# Fitting a helical minibinder to anthranilate synthase

This site on anthranilate synthase mixes aromatic and aliphatic side chains with amides, carboxylates and loop backbone. A binder must cover the oily groups while compensating polar ones for the water it displaces. The candidate here is a 64-residue minibinder that meets the site with two helices. All structures and binding outcomes below are computed, not measured.

Target sequence: MILLIDNYDSFSYNLYQMIGELNLDINVIRNDELTLSEIKRLSPKFIVISPGPGRPNDAGLSVDIIKNFYKKIPILGICLGHQSIYEAFGGEIIYSKRLVHGKSSNIEIDNENILFNNLENEISVGRYHSLSVNKENIPEDISIIAKSKDDNEIMAICHRKYPVYGLQFHPESILTPNGDNIVKNFFRGFKS

Starting binder: DEEERAEFNRAITAARKALVELWPEYAELLKSGEISEEEFAEFKKENRGAFRALQRIELAFMNR

Computed backbone of the complex, before any changes:
Amino acid sequence: MILLIDNYDSFSYNLYQMIGELNLDINVIRNDELTLSEIKRLSPKFIVISPGPGRPNDAGLSVDIIKNFYKKIPILGICLGHQSIYEAFGGEIIYSKRLVHGKSSNIEIDNENILFNNLENEISVGRYHSLSVNKENIPEDISIIAKSKDDNEIMAICHRKYPVYGLQFHPESILTPNGDNIVKNFFRGFKS
Amino acid sequence: DEEERAEFNRAITAARKALVELWPEYAELLKSGEISEEEFAEFKKENRGAFRALQRIELAFMNR
């Protein structure tokens, strides 16, 4: 079962459709719907954390879910979910130098990372954000696995030890042609 | 303007929600045998197309 944490965002529906084509066993909860104990009892095989408004502190249990499950359950965070991962491991979230609202960027990716298997080292992605992770003092447990070429923003992260991945860009956007492949790589890489 | 943007966002969200709500309905029809695997595959294709169309409309609104 895939557990999708909805941060009260319309893009969660786009994620639902994309993931649903891969696996019909998907369960959606809002970021304040269940307790950590209830989530543990659901025994999800994967956790996906959606985009959403505001900062990680405004995203209900999203940061706590990451902190409590990252050693046992693969986690993928999108936009606000990516920022929640960064914050969970001690990173800071700041305002972006510029607002990006429905625009494409070319990003350089680490295509040796399992998340980006079988992709070129530069891809086009859709971006919808005003907040970014602070590049100053990157948490020790976090690796940077993608950066934008135009504004040098961190676009993807992973945990150095555990299968926890964050994407600042939106794989579910039509502006991200390789989005299906990235999401497939996440689930395929960490099947039981 | 802000009011127009808010109205657009409500409409696009409602449309996406309606498309998501079709999944459990079609999954149940498949399980009961009321539709075939081929019919369910056609549903998935059409549902994906509708989501992509909504994204194109949304991007046009954002970039106007």

Each variant is compared with the parent, the best design so far. Target residues are labelled as such; all others belong to the binder.

## The face around target Tyr13 and Asn14

Is p.Lys31Arg with p.Phe51Met predicted to strengthen or weaken the complex? It weakens it greatly. Neither residue at position 31 makes steady target contact. In helix 2, Phe51 lies against target Tyr13, Asn14 and Gln17, whereas methionine here reaches only the asparagine. The missing ring is the likelier cause, though this pair cannot establish that.

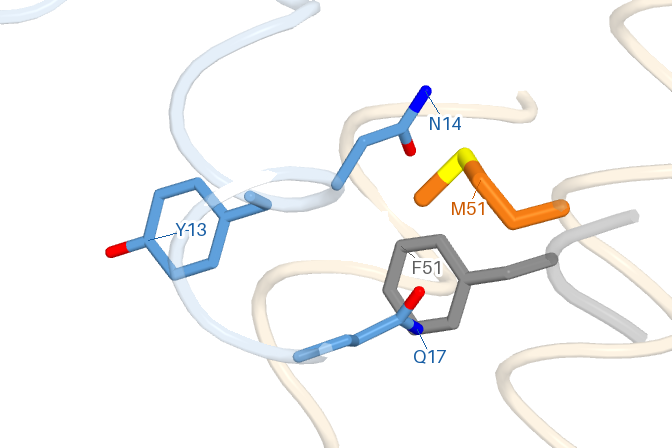
Position 51 in p.Phe51Met, old side chain gray and new orange, with target Tyr13, Asn14 and Gln17 in blue. In every panel, a dashed line is a polar contact in that particular model; some don't hold up in repeat predictions, and the text doesn't count them.

If you tried p.Arg16Lys with p.Gln55Leu, what would you anticipate? A large decline in predicted binding. In helix 1, lysine keeps arginine's hydrogen bonds to target Ser10 and Asn14. In helix 2, leucine cannot reproduce glutamine's bonds to the backbone of target Glu172 and Ile174, and touches only the latter residue. That uncompensated loss may explain the decline.

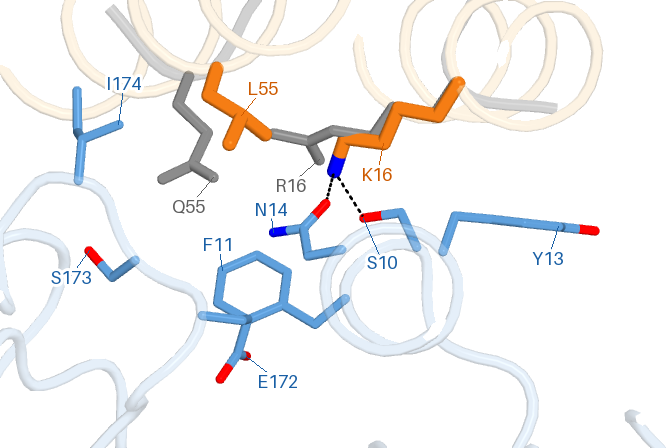
The mutations p.Arg16Lys and p.Gln55Leu among target Ser10, Asn14, Glu172 and Ile174.

What does p.Phe51Met alone do to predicted affinity? It lowers it sharply. Methionine now reaches the same target residues as phenylalanine, while Thr13 loses its hydrogen bond to target Ser10. A flexible chain probably fills this space less well than a broad, rigid ring.

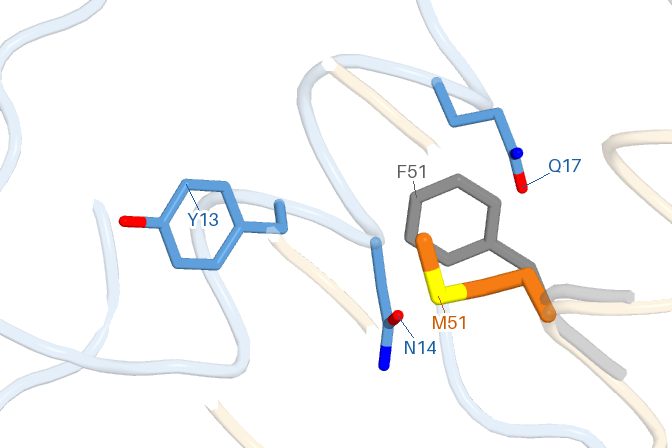
The mutation p.Phe51Met beside target Tyr13, Asn14 and Gln17.

In which direction does p.Val20Phe push modelled binding? Downward. Both side chains rest on target Tyr13 and Tyr16 from helix 1, but with phenylalanine present, Arg16 loses its hold on target Asn14. The extra bulk may disturb the neighbouring helical turn.

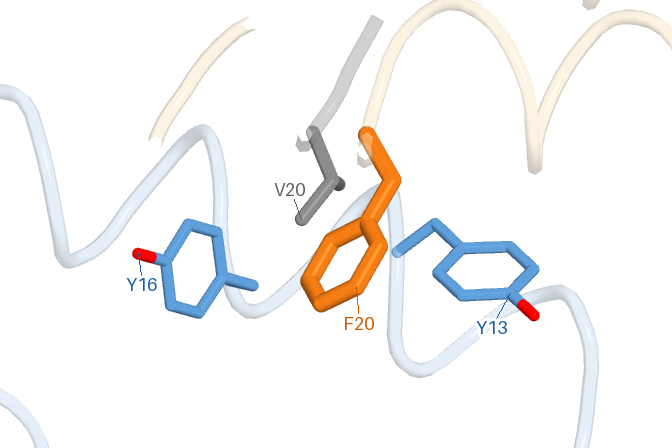
The mutation p.Val20Phe beside target Tyr13 and Tyr16.

## The target helix from Tyr16 to Leu24 and its surroundings

Does p.Trp23Tyr strengthen or weaken the modelled complex? It weakens it. Trp23, in helix 1, spans target Tyr16, Gly20, Glu21 and Leu24, while tyrosine merely grazes this stretch. Its smaller, hydroxyl-tipped ring seems a poor match for the surface.

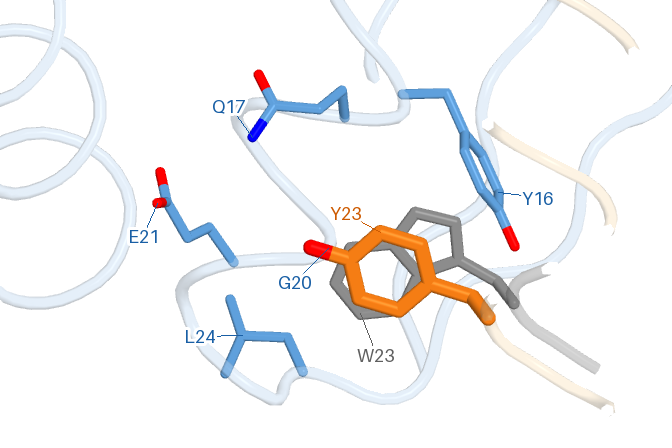
The mutation p.Trp23Tyr with target Tyr16, Gln17, Gly20, Glu21 and Leu24.

What would you expect from p.Val20Leu together with p.Trp23Met? A decline in computed binding. Leucine keeps valine's partners and adds target Gln17, but methionine retains only target Leu24, and Thr13 lets go of target Ser10. Crowding at position 20 is plausible, although the two effects cannot be separated.

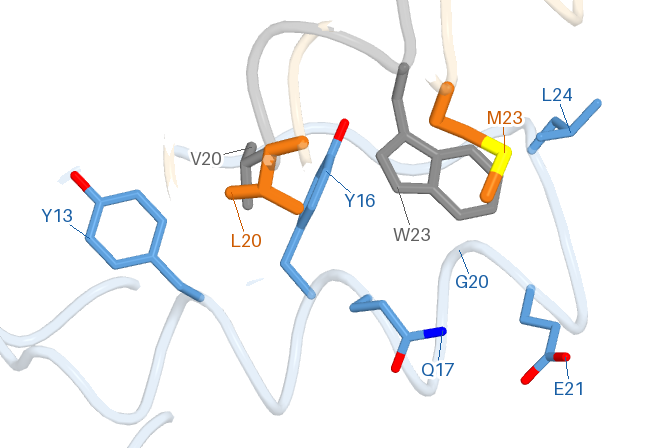
The mutations p.Val20Leu and p.Trp23Met with target Tyr13, Tyr16, Gln17 and Leu24.

What does p.Arg16Lys with p.Trp23Met do to predicted affinity? It raises it, and this variant becomes the parent. Lys16 keeps arginine's packing against target Tyr13 and its hydrogen bond to target Asn14. Met23, with valine at position 20, covers target Tyr16, Gln17, Gly20 and Leu24. Its flexible chain may mould to the helix, but neither mutation can be credited alone.

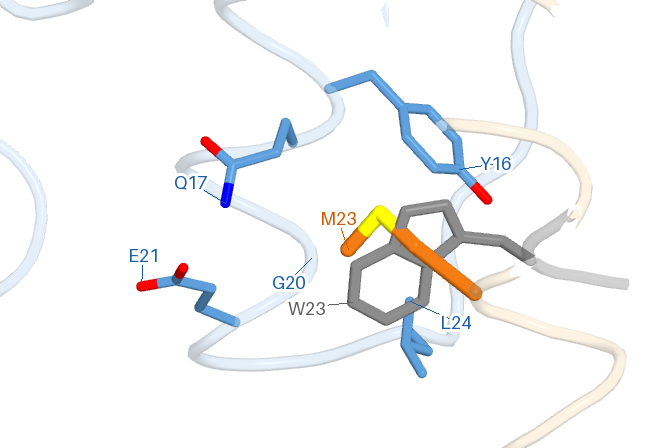
The mutation p.Trp23Met with target Tyr16, Gln17, Gly20, Glu21 and Leu24.

Which way does p.Met23Tyr move predicted binding? Downward. Tyrosine keeps contact with target Gly20 and Leu24 but gives up target Tyr16 and Gln17. The stiff ring apparently cannot follow methionine's path.

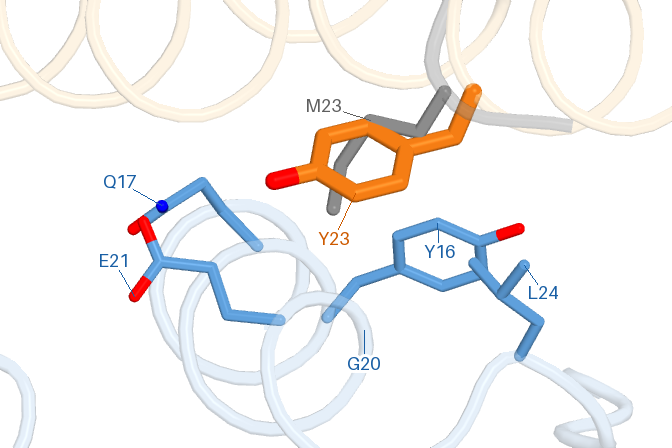
The mutation p.Met23Tyr near target Tyr16, Gln17, Gly20 and Leu24.

Is p.Lys44Met expected to strengthen or weaken the complex? It strengthens it, and the mutation is carried forward. Lys44, in helix 2, only brushes target Glu21, whereas methionine settles against it. Packing on the glutamate's carbon chain seems worth more than a positive charge that forms no steady salt bridge.

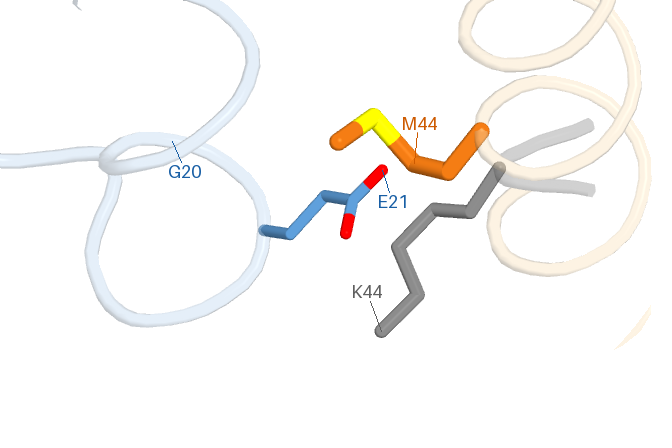
The mutation p.Lys44Met beside target Gly20 and Glu21.

If you tried p.Lys31Arg alone, what would you anticipate? Essentially no change in predicted binding, so the parent keeps lysine. This helix 1 position stays positive and makes no lasting target contact either way.

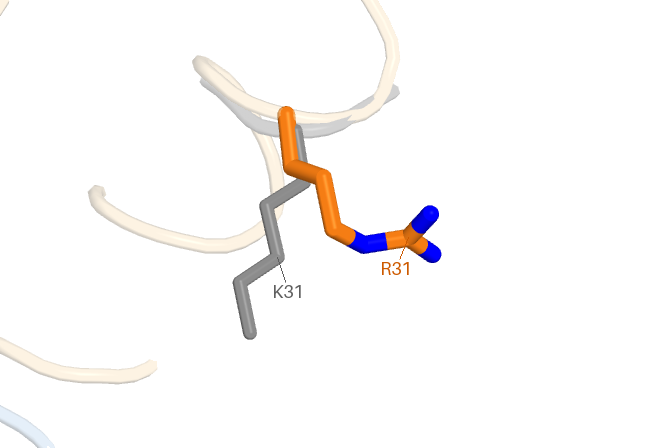
The mutation p.Lys31Arg, with no target residue near enough to draw.

What does p.Met23Val do to computed affinity? It lowers it sharply. Of methionine's partners, only target Tyr16 remains. Short, branched valine probably lacks the reach to cover the adjoining surface.

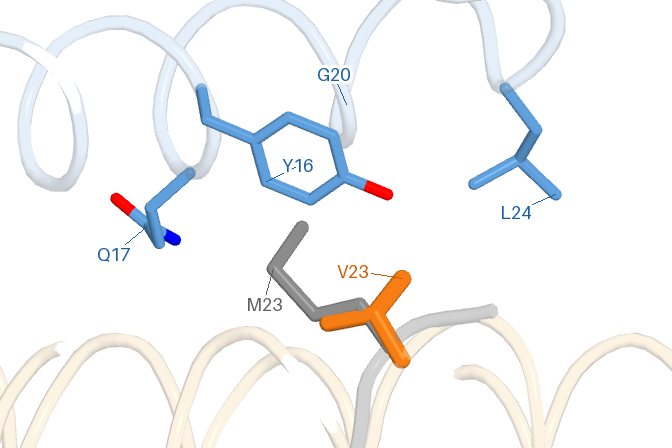
The mutation p.Met23Val with target Tyr16, Gln17, Gly20 and Leu24.

## The loop around target Ile174

In which direction does p.Gln55Ile push predicted binding? Steeply downward. Isoleucine still touches target Ile174, but the hydrogen bonds to the loop backbone disappear, as does contact with target Ser173. Like leucine, it seems to offer nothing in exchange for the amide.

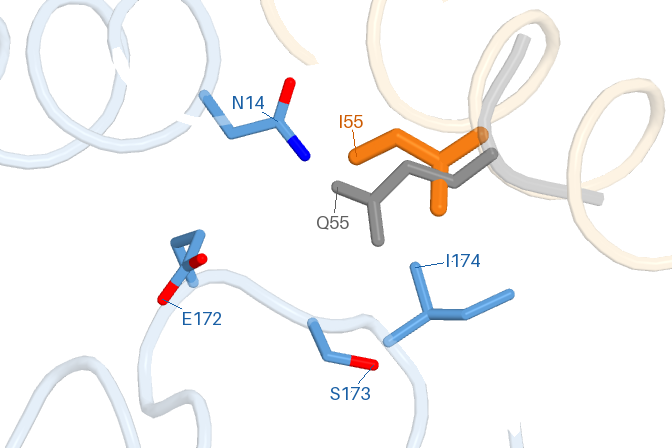
The mutation p.Gln55Ile with target Asn14, Glu172, Ser173 and Ile174.

Does p.Gln55Tyr strengthen or weaken the modelled complex? Neither, and the parent keeps glutamine. Tyrosine also forfeits the backbone bonds, but spreads across target Phe11, Asn14, Tyr128 and the loop, while Arg48 gains a salt bridge to target Asp180. These gains may offset the lost bonds.

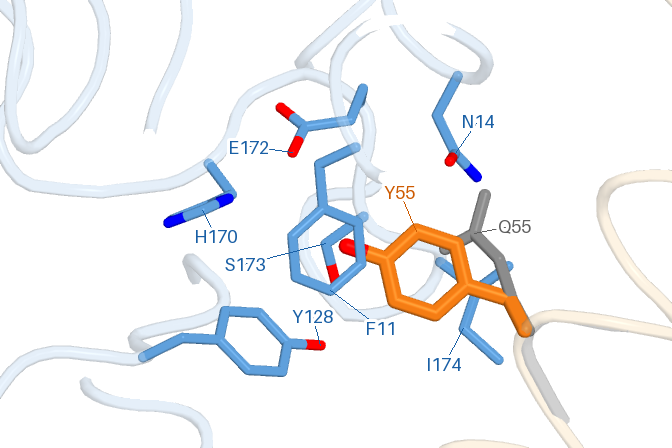
The mutation p.Gln55Tyr among target Phe11, Asn14, Tyr128, Glu172, Ser173 and Ile174.

What outcome would you expect from p.Leu59Arg? A decline in predicted binding. Leu59, in helix 2, nestles among target Gly102, Tyr128, Ile174 and Leu175. Arginine hydrogen-bonds to the glycine's backbone but loses target Tyr128 and Ile174, probably a poor trade in a largely hydrophobic patch.

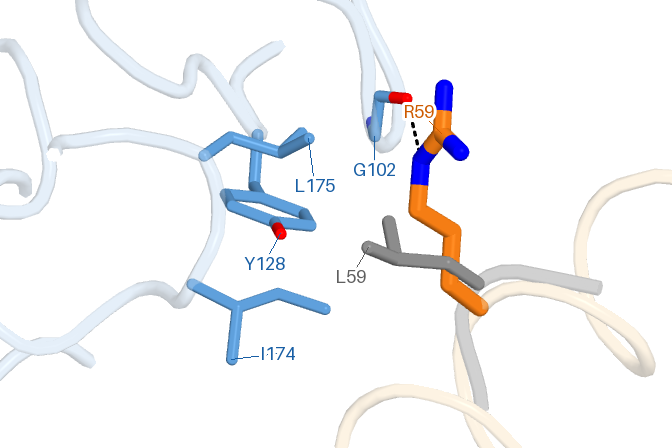
The mutation p.Leu59Arg with target Gly102, Tyr128, Ile174 and Leu175.

## The patches at target Tyr16 and Tyr128

What does p.Met23Glu with p.Pro24Lys do to predicted affinity? Nothing meaningful, and the parent stands. Glutamate retains only target Tyr16, while Lys24, in helix 1, leans on that same ring, which proline scarcely reached. Either both mutations matter little or their effects cancel.

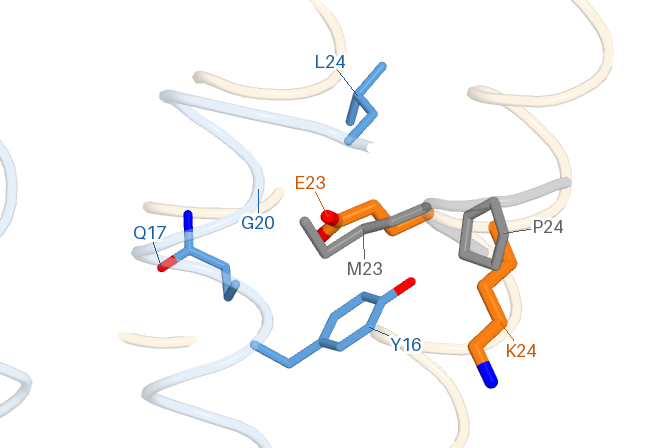
The mutations p.Met23Glu and p.Pro24Lys with target Tyr16, Gln17, Gly20 and Leu24.

Which way does p.Met23Glu alone push modelled binding? Far downward. Methionine's packing gives way to glancing contact with target Gln17 and Leu24. A carboxylate is presumably costly on this partly oily surface near target Glu21, and the comparison suggests that Lys24 was compensating for it.

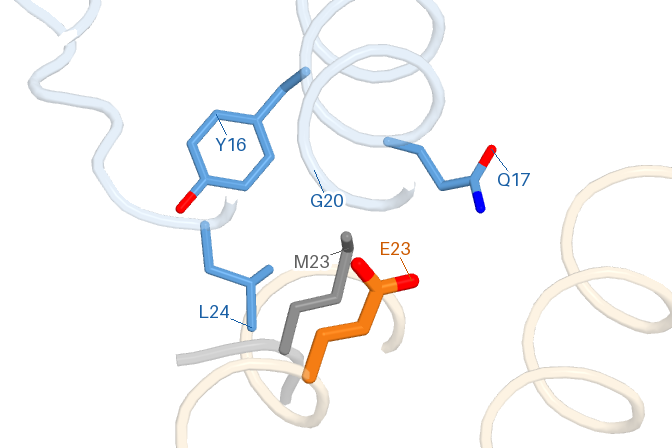
The mutation p.Met23Glu with target Tyr16, Gln17, Gly20 and Leu24.

Is p.Leu59Pro predicted to strengthen or weaken the complex? It weakens it. Leucine's contacts around target Tyr128 and Ile174 vanish, and the binder shifts on the target. Proline has less reach and no backbone NH, so it may both vacate the patch and distort helix 2.

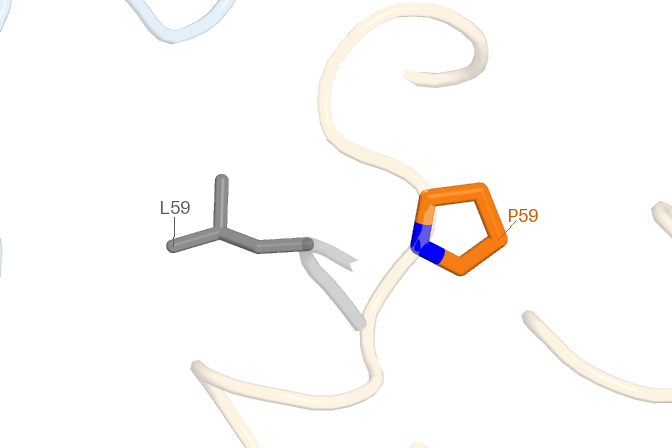
The mutation p.Leu59Pro, with the old binder overlaid on the new pose and no target residue near enough to draw.

If you tried p.Pro24Lys alone, what would you anticipate? An improvement in predicted binding, and the mutation is kept. Lysine turns proline's faint contact with target Tyr16 into steady packing, although Met23 loses target Gly20 and Leu24. Lysine's methylene groups may suit the ring, and removing proline may also ease helix 1.

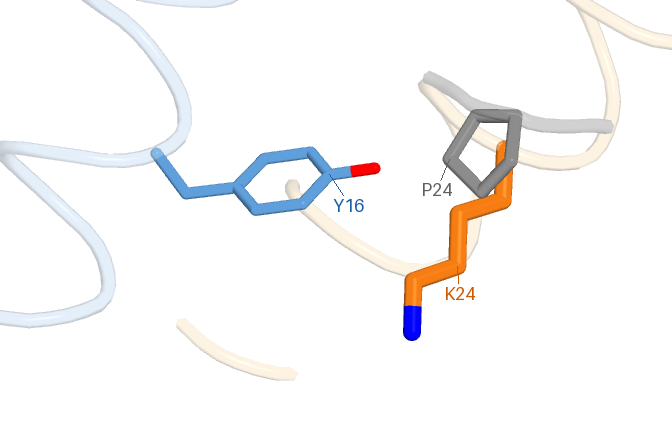
The mutation p.Pro24Lys beside target Tyr16.

## The whole interface

The best design carries p.Arg16Lys, p.Trp23Met, p.Pro24Lys and p.Lys44Met, and is predicted to bind far better than the start, with a confidently modelled interface.

Final binder: DEEERAEFNRAITAAKKALVELMKEYAELLKSGEISEEEFAEFMKENRGAFRALQRIELAFMNR

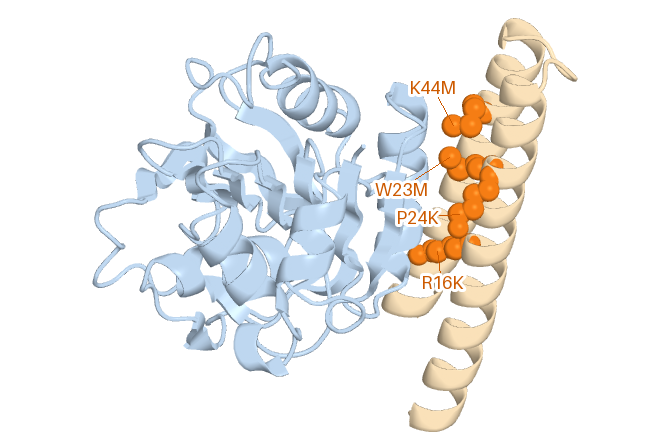
The final complex, with the target pale blue, the binder pale orange and the mutated side chains as orange spheres.

Along the target helix, the predictions favor aromatic Phe51 and compact Val20 against target Tyr13, with Lys16 hydrogen-bonding to target Ser10 and Asn14. Further along, they favor long, flexible side chains: Met23 and Lys24 on target Tyr16, and Met44 on target Glu21, beside the salt bridge from the unvaried Arg48. At the target loop, they favor hydrophobic Leu59 and a residue at position 55 that either bonds to the backbone, as glutamine does, or packs broadly, as tyrosine does.

They disfavor methionine at binder position 51, extra bulk at 20, tyrosine, valine or glutamate at 23, branched aliphatic residues at 55, and arginine or proline at 59.